The target is human Filamin-B.

Target sequence: GSSGSSGRSPFKVKVLPTYDASKVTASGPGLSSYGVPASLPVDFAIDARDAGEGLLAVQITDQEGKPKRAIVHDNKDGTYAVTYIPDKTGRYMIGVTYGGDDIPLSPYRIRATQTGDAS

Starting binder sequence: QEEEEELSEEEAEEILKELLKAYDPKTDDLDYKKVEEILKNMSDEQLRSFIRFLRKAIRALEDEDDSDEIWLYQWFIFIVLKELKRRREEEEEQ

Folding the sequences together gives this model.
């Protein structure tokens, strides 16, 4: 069976996965709990530098369950930049996983509002 | 379940074509049940191989400045990762 602990030495042993989704953080205007502007690009950053090597995945769905476009750019230093455009007002769900596991606070619930009304 | 095998490039291309048929560009609807059916027929190693194929395809599209399909390939990666996670959780319940 698999057993053992990680991190006690630089030499690897056969242990659990080398990544830890609980160490991944995400932040930025695209995740604002106060809302995002509809029909304009918004972005957020993901920092996985303390989380080991894992595969980042992002899923955005609207309140009808339709997949929405997101551009995930790998900065190649353990961080990522995500851009999306909420195409209409309403609620969106943003799921972020690292190595297949949800990161803390995921899924994010985001509300898109009209930008012209907030002036 | 069979031994883990990598997908050939031809097999991966056929799987991608079938997944793309599940997406309707007119409405942006994705037929989640069809996607699940396609993935259920693949082994864990085939799923991992498919992820590698998709990442390679994304790089090719970036080089050609044809980005409109990239997001959908990334979305498929998300779904495959979720399926792999689901299978591992089921194995751990034994």
């Amino acid at each position: 069976g698999s057993s053992g602990s990680s991190g006690r030495s630089p030499f690897k042993v056969k242990v659990l996965p080398t990544y830890d989704a609980s160490k991944v953080t995400a932040s930025g205007p695209g995740l604002s709990s106060y809302g995002v502007p509809a029909s304009l690009p918004v972005d957020f950053a993901i920092d996985a530098r303390d989380a080991g090597e894992g595969l980042l995945a992002v899923q955005i769905t609207d309140q009808e369950g339709k997949p929405k476009r997101a551009i995930v750019h790998d900065n190649k230093d353990g961080t990522y930049a995500v851009t999306y455009i909420p195409d209409k007002t309403g609620r969106y769900m943003i799921g972020v996983t690292y190595g297949g596991d949800d990161i803390p606070l995921s899924p994010y619930r985001i509300r898109a509002t009209q930008t012209g009304d907030a002036s | 379940q069979e031994e883990e095998e990598e997908l050939s490039e031809e097999e991966a291309e056929e799987i991608l074509k079938e997944l793309l048929k599940a997406y309707d560009p007119k409405t942006d609807d994705l037929d989640y049940k069809k996607v699940e059916e396609i993935l259920k027929n693949m082994s864990d190693e085939q799923l991992r191989s498919f992820i590698r194929f998709l990442r390679k395809a994304i790089r090719a599209l970036e080089d050609e400045d044809d980005s409109d399909e990239i997001w959908l390939y990334q979305w498929f990666i998300f779904i495959v990762l979720k399926e792999l996670k689901r299978r591992r959780e089921e194995e751990e319940e034994q």

All structures and binding effects here come from model predictions, so experiments could show something different.

## Variant 1

The binder changes from D to E at position 29 and Y to M at position 32, and predicted affinity falls. Loop residue D29 only grazes target K66, while Y32 in helix 2 hydrogen-bonds to the backbone of target G65. Methionine lacks the tyrosine hydroxyl, but either substitution could be why the variant has no reliable placement.

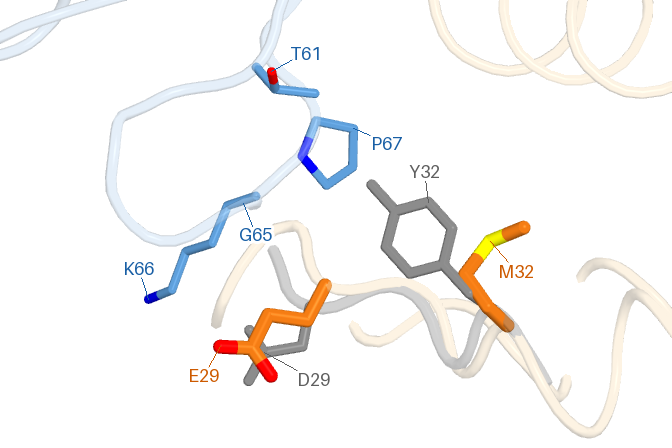
Y32M and D29E overlaid on the earlier pose near target G65 and K66, with old side chains gray, new ones orange and target residues blue. In every panel, a dashed line is a polar contact in that particular model; the text goes by what most predictions agree on, which may be fewer bonds.

## Variant 2

With D to E at position 28, the modelled interaction gets stronger. In the binder's loop, D28 only brushes target K66, P67 and K68. The longer glutamate forms a salt bridge with K68, which apparently outweighs the nearby negative charge of target D87. This becomes the working design.

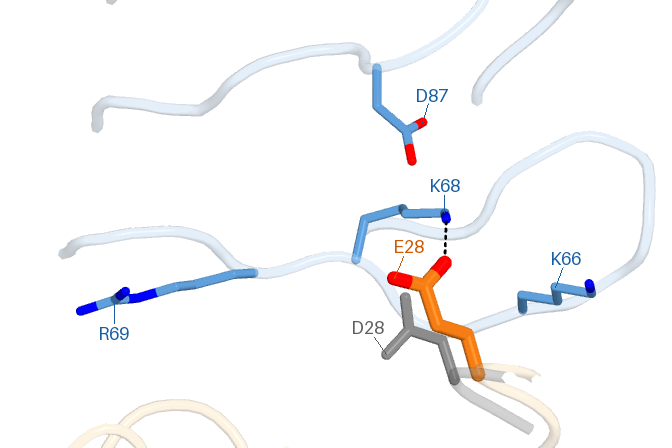
D28E with target K66, K68, R69 and D87.

## Variant 3

E to R at position 69 ranks far lower. Binder E69, in helix 4, has no lasting target contact, yet reversing its charge leaves the binding pose uncertain. The contacts do not explain this.

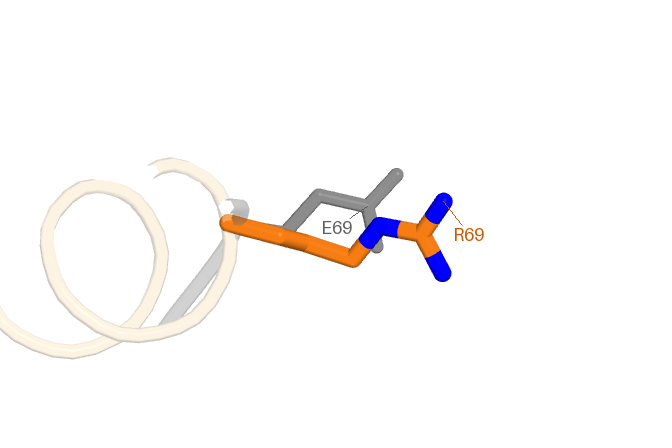
E69R overlaid on the earlier pose, with no target residue close enough to draw.

## Variant 4

Predicted affinity is essentially unchanged by E to R at position 13. Neither side chain engages the target from this spot in helix 1. Elsewhere, binder I77 and L81 lose their packing on target L55 and G100, respectively. The substitution is not kept.

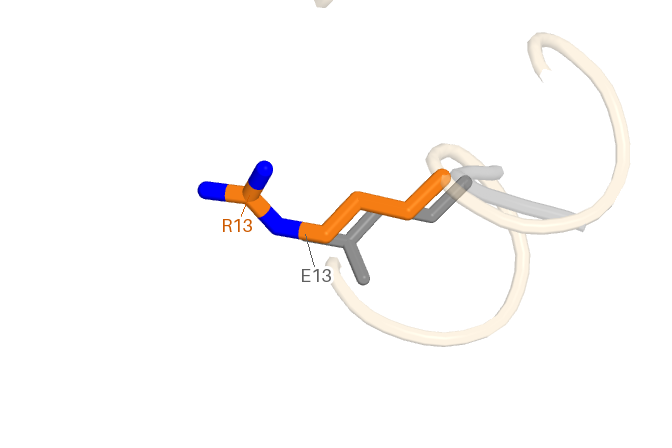
E13R, with no target residue nearby.

## Variant 5

After D to T at position 29, predicted affinity falls sharply. In the working design, binder D29 forms a salt bridge with target K66. Neutral threonine cannot supply that charge pairing, a likely reason the variant finds no dependable pose.

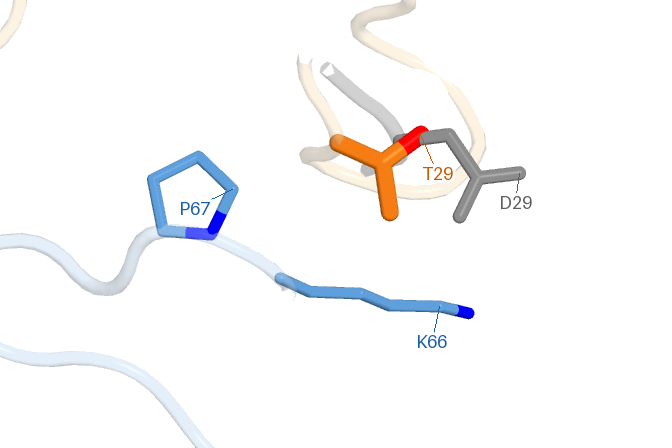
D29T overlaid on the earlier pose beside target K66 and P67.

## Variant 6

L to F at position 30 weakens the modelled interaction. This loop residue still packs on target P67, but the binder shifts, perhaps to accommodate the ring. Binder Y23 and W71 come off P67, and Y32 loses its hydrogen bond to target G65. Binder D29 gains packing on target K66, while binder E62 moves close to the similarly charged target D74.

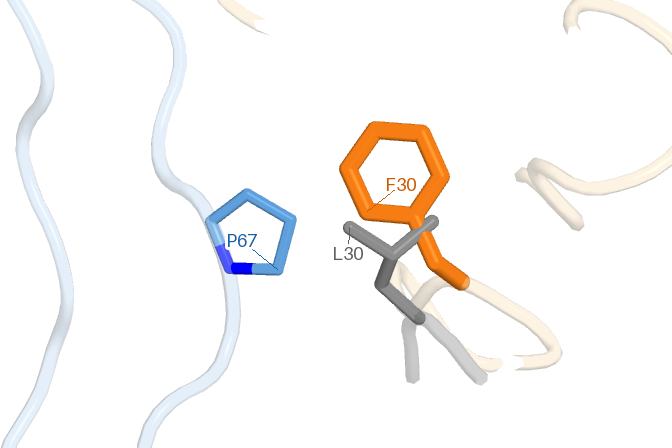
L30F against target P67.

## Variant 7

The variant with I to L at position 77 ranks higher. Both residues rest on target L55 from helix 4. Leucine branches farther from the backbone and generally suits helices better, so fit or helix stability may account for the gain. L77 joins the working design.

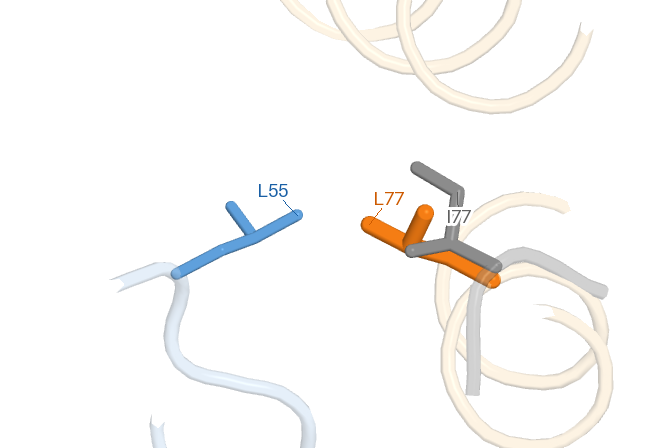
I77L next to target L55.

## Variant 8

Combining E to D at position 28 with L to K at position 81 makes the modelled interaction much weaker, and the pose becomes unreliable. The first shortens the side chain that pairs with target K68. The second puts a charge in helix 4 where leucine lies against target L55 and G100. Both could hurt, and their effects cannot be separated here.

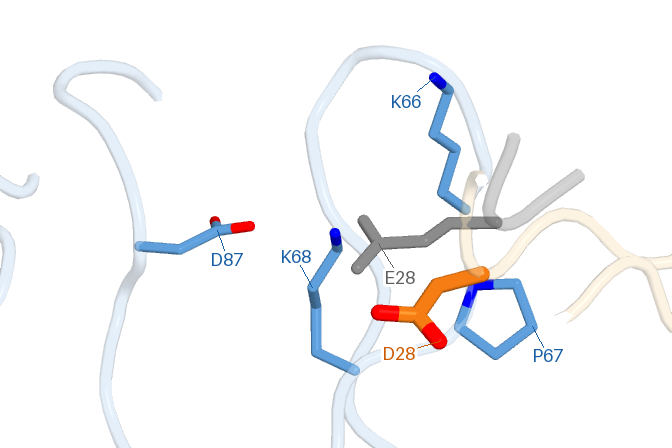
E28D overlaid on the earlier pose near target K66, K68 and D87.

## Variant 9

Predicted affinity falls steeply with W to S at position 75. From helix 4, the tryptophan covers target Q59 and P67 and hydrogen-bonds to the backbone of target I60. The variant has no well-defined pose, suggesting that the current arrangement depends on those contacts.

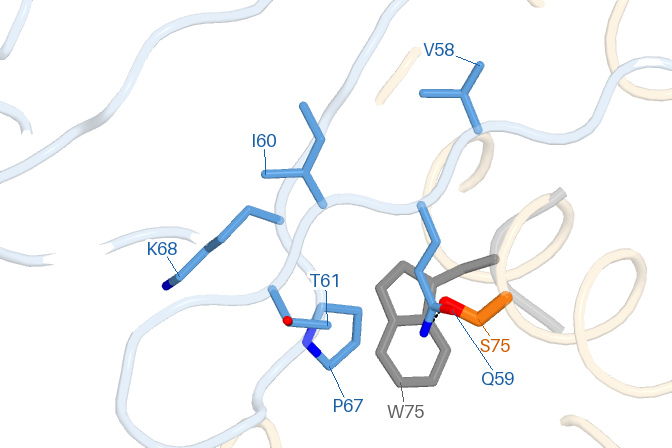
W75S with target Q59, I60 and P67.

## Variant 10

Y to R at position 32, together with F to L at position 78, ranks much lower. Binder Y32 touches and hydrogen-bonds to target G65, while F78 in helix 4 lies across target strand residues A57, V58, Q59, G95, V96 and T97. With both rings gone the placement is uncertain, and neither substitution can be singled out.

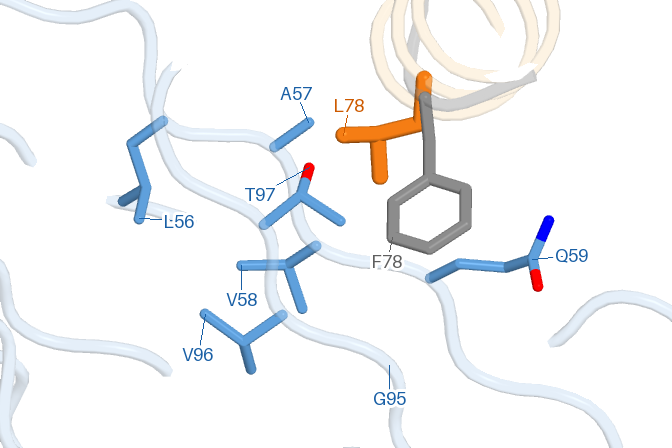
F78L overlaid on the earlier pose over target A57 to Q59 and G95 to T97.

## Variant 11

I to V at position 15 leaves the ranking about level. This helix 1 position has no persistent target contact before or after, so removing a little bulk seems to matter little. The working design keeps I15.

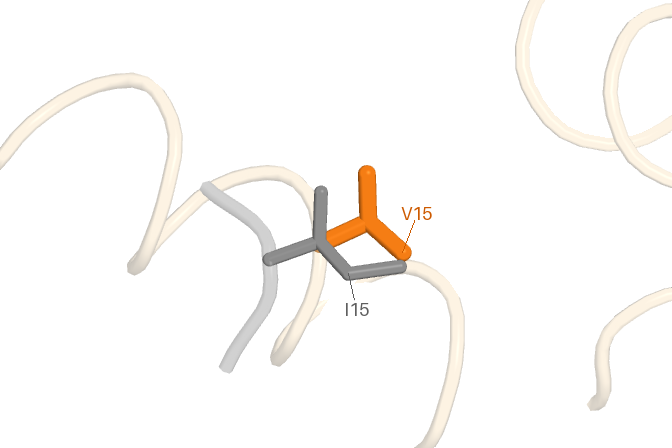
I15V, with no target residue in range.

## Variant 12

The modelled interaction gets weaker with F to H at position 78. Histidine keeps contact with target A57, Q59, G95 and T97 but loses V58 and V96. Its smaller, more polar ring probably covers this strand surface less well than phenylalanine.

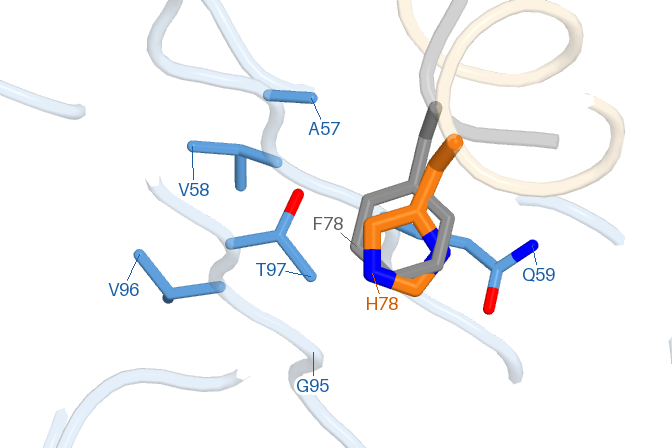
F78H over target A57 to Q59 and G95 to T97.

## Variant 13

Here D to I at position 68 accompanies L to K at position 77, and predicted affinity falls a long way. The first removes a salt bridge from a binder loop to target R69. The second places a charge beside hydrophobic target L55. Either or both could explain why no convincing pose emerges.

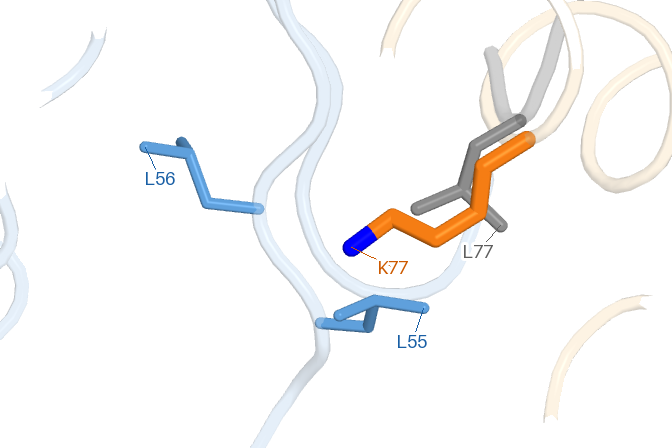
L77K overlaid on the earlier pose near target L55 and L56.

## Variant 14

E to K at position 28 greatly weakens the modelled interaction and leaves the pose in doubt. The glutamate pairs with target K68, whereas lysine would probably be repelled by it and by target K66. Any attraction to target D87 appears insufficient to compensate.

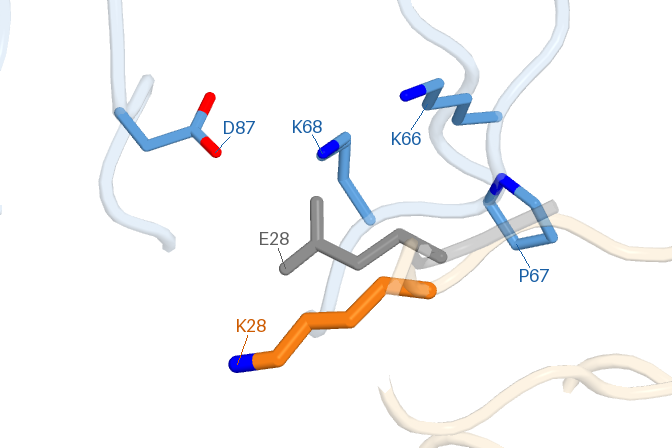
E28K overlaid on the earlier pose among target K66, K68 and D87.

## Variant 15

Predicted affinity rises with R to L at position 55. This binder residue in helix 3 packs, before and after, on the target leucine that happens to share its number. A nonpolar side chain is plausibly a better partner there than charged arginine. The substitution is carried forward.

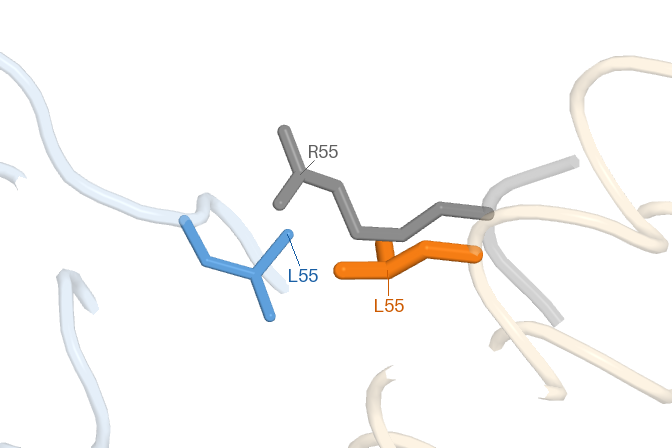
Binder R55L beside target L55.

## Variant 16

A variant with L to Y at position 55 and W to Q at position 75 ranks far lower and cannot be placed reliably. Tyrosine adds bulk and a hydroxyl where binder leucine meets target L55. Glutamine replaces the broad ring that now lies on target Q59, T61 and P67. The share of each is unknown.

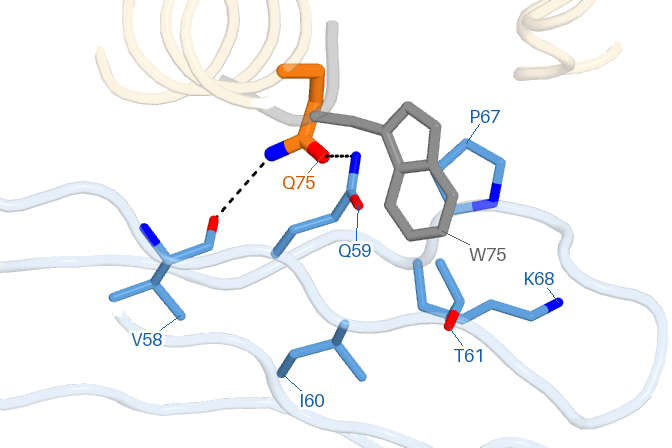
W75Q with target Q59, T61 and P67.

## Variant 17

With E to D at position 2, the modelled interaction holds roughly steady. Neither residue makes lasting target contact from the binder's N-terminal loop. A hydrogen bond appears between binder K85 and target Y19 without an evident benefit, and the working design stays as it is.

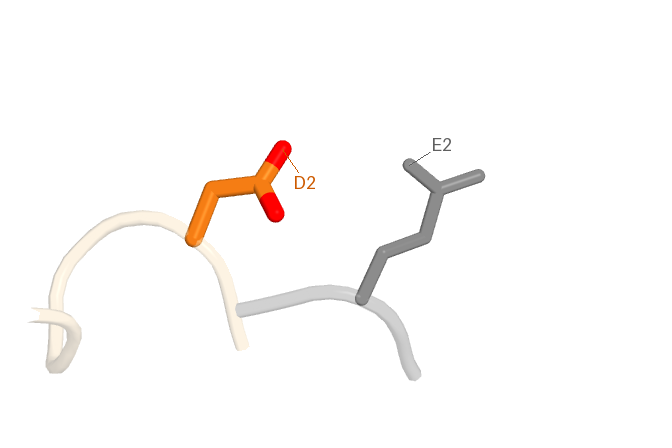
E2D with the old binder laid onto the new pose and no target residue nearby.

## Variant 18

W to P at position 71 brings a large fall in predicted affinity. In helix 4, the tryptophan lies along target P67, K68 and R69. Proline is much smaller and constrains the backbone, either of which might leave this variant without a settled pose.

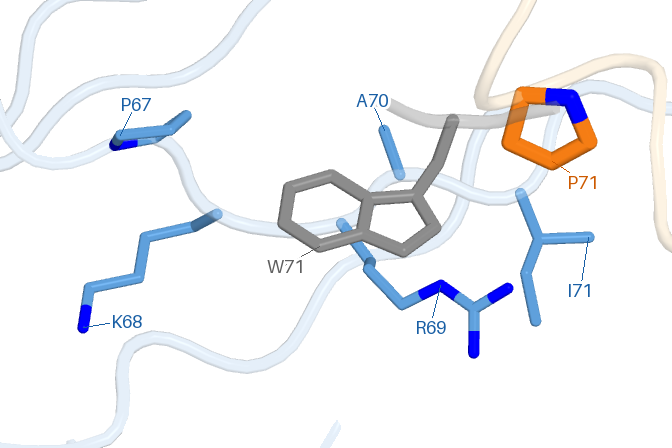
W71P beside target P67, K68 and R69.

## Variant 19

W to P at position 71 is combined with W to S at position 75, and the variant ranks higher. P71 keeps the packing on target P67, K68 and R69. S75 still touches target Q59 and P67, gives up T61, and hydrogen-bonds to Q59.

Elsewhere, binder E28 gains packing on target K66, binder I70 meets target R69, and binder Q74 hydrogen-bonds to the backbone of target A70. Binder Y23, L77 and F78 lose contact with target P67, L55 and V58, respectively.

Each substitution alone ranks far lower, so the gain appears to need both. Removing both large rings may let helix 4 settle against the target in a way that removing one does not. The pair enters the working design.

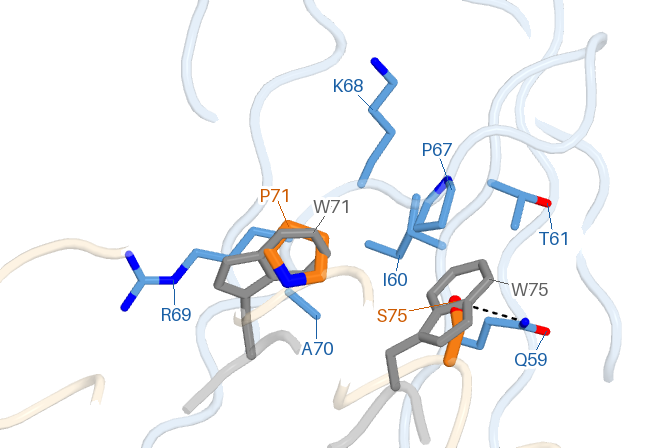
W75S and W71P with target Q59, T61 and P67 to A70.

## The resulting design

The best design overall is variant 19, which ranks far higher than the start and has a confidently predicted interface. It carries D to E at position 28, R to L at 55, W to P at 71, W to S at 75 and I to L at 77.

Final binder sequence: QEEEEELSEEEAEEILKELLKAYDPKTEDLDYKKVEEILKNMSDEQLRSFIRFLLKAIRALEDEDDSDEIPLYQSFLFIVLKELKRRREEEEEQ

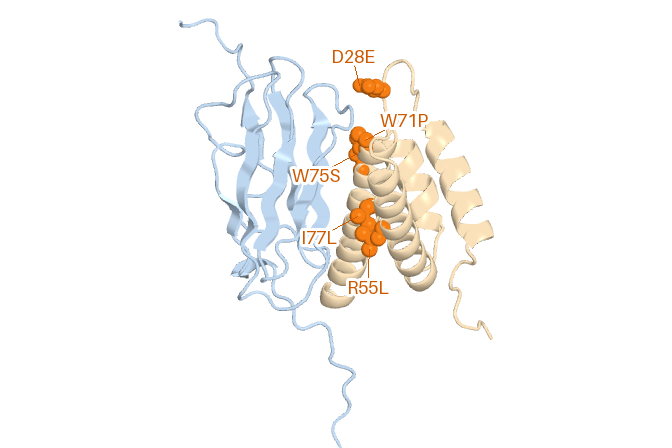
The final complex, with the target pale blue, the binder pale orange and side chains that differ from the start as orange spheres.

## What the predictions favor

Along the target loop from G65 to R69, the predictions favor acidic residues facing the lysines: binder E28 for K68 and D29 for K66. Binder L30 suits target P67 better than phenylalanine does, and binder Y32 supplies a hydrogen bond to the G65 backbone.

The target's strand surface favors a nonpolar aromatic ring, binder F78, over histidine. Target L55 is well served by binder leucines at 55 and 81. Leucine is also preferred to isoleucine at 77, although its contact is gone in the final pose. Binder K82 and R88 form salt bridges with target D102 and D101, respectively, but these positions are untested.

Binder positions 71 and 75 are best treated as a pair, with proline and serine together ranking above both tryptophans. The predictions argue against making only one of those substitutions, losing the negative charge at 28 or 29, or placing arginine at 69. Lysine at 77 or 81 also looks risky, though each is tried only alongside another substitution.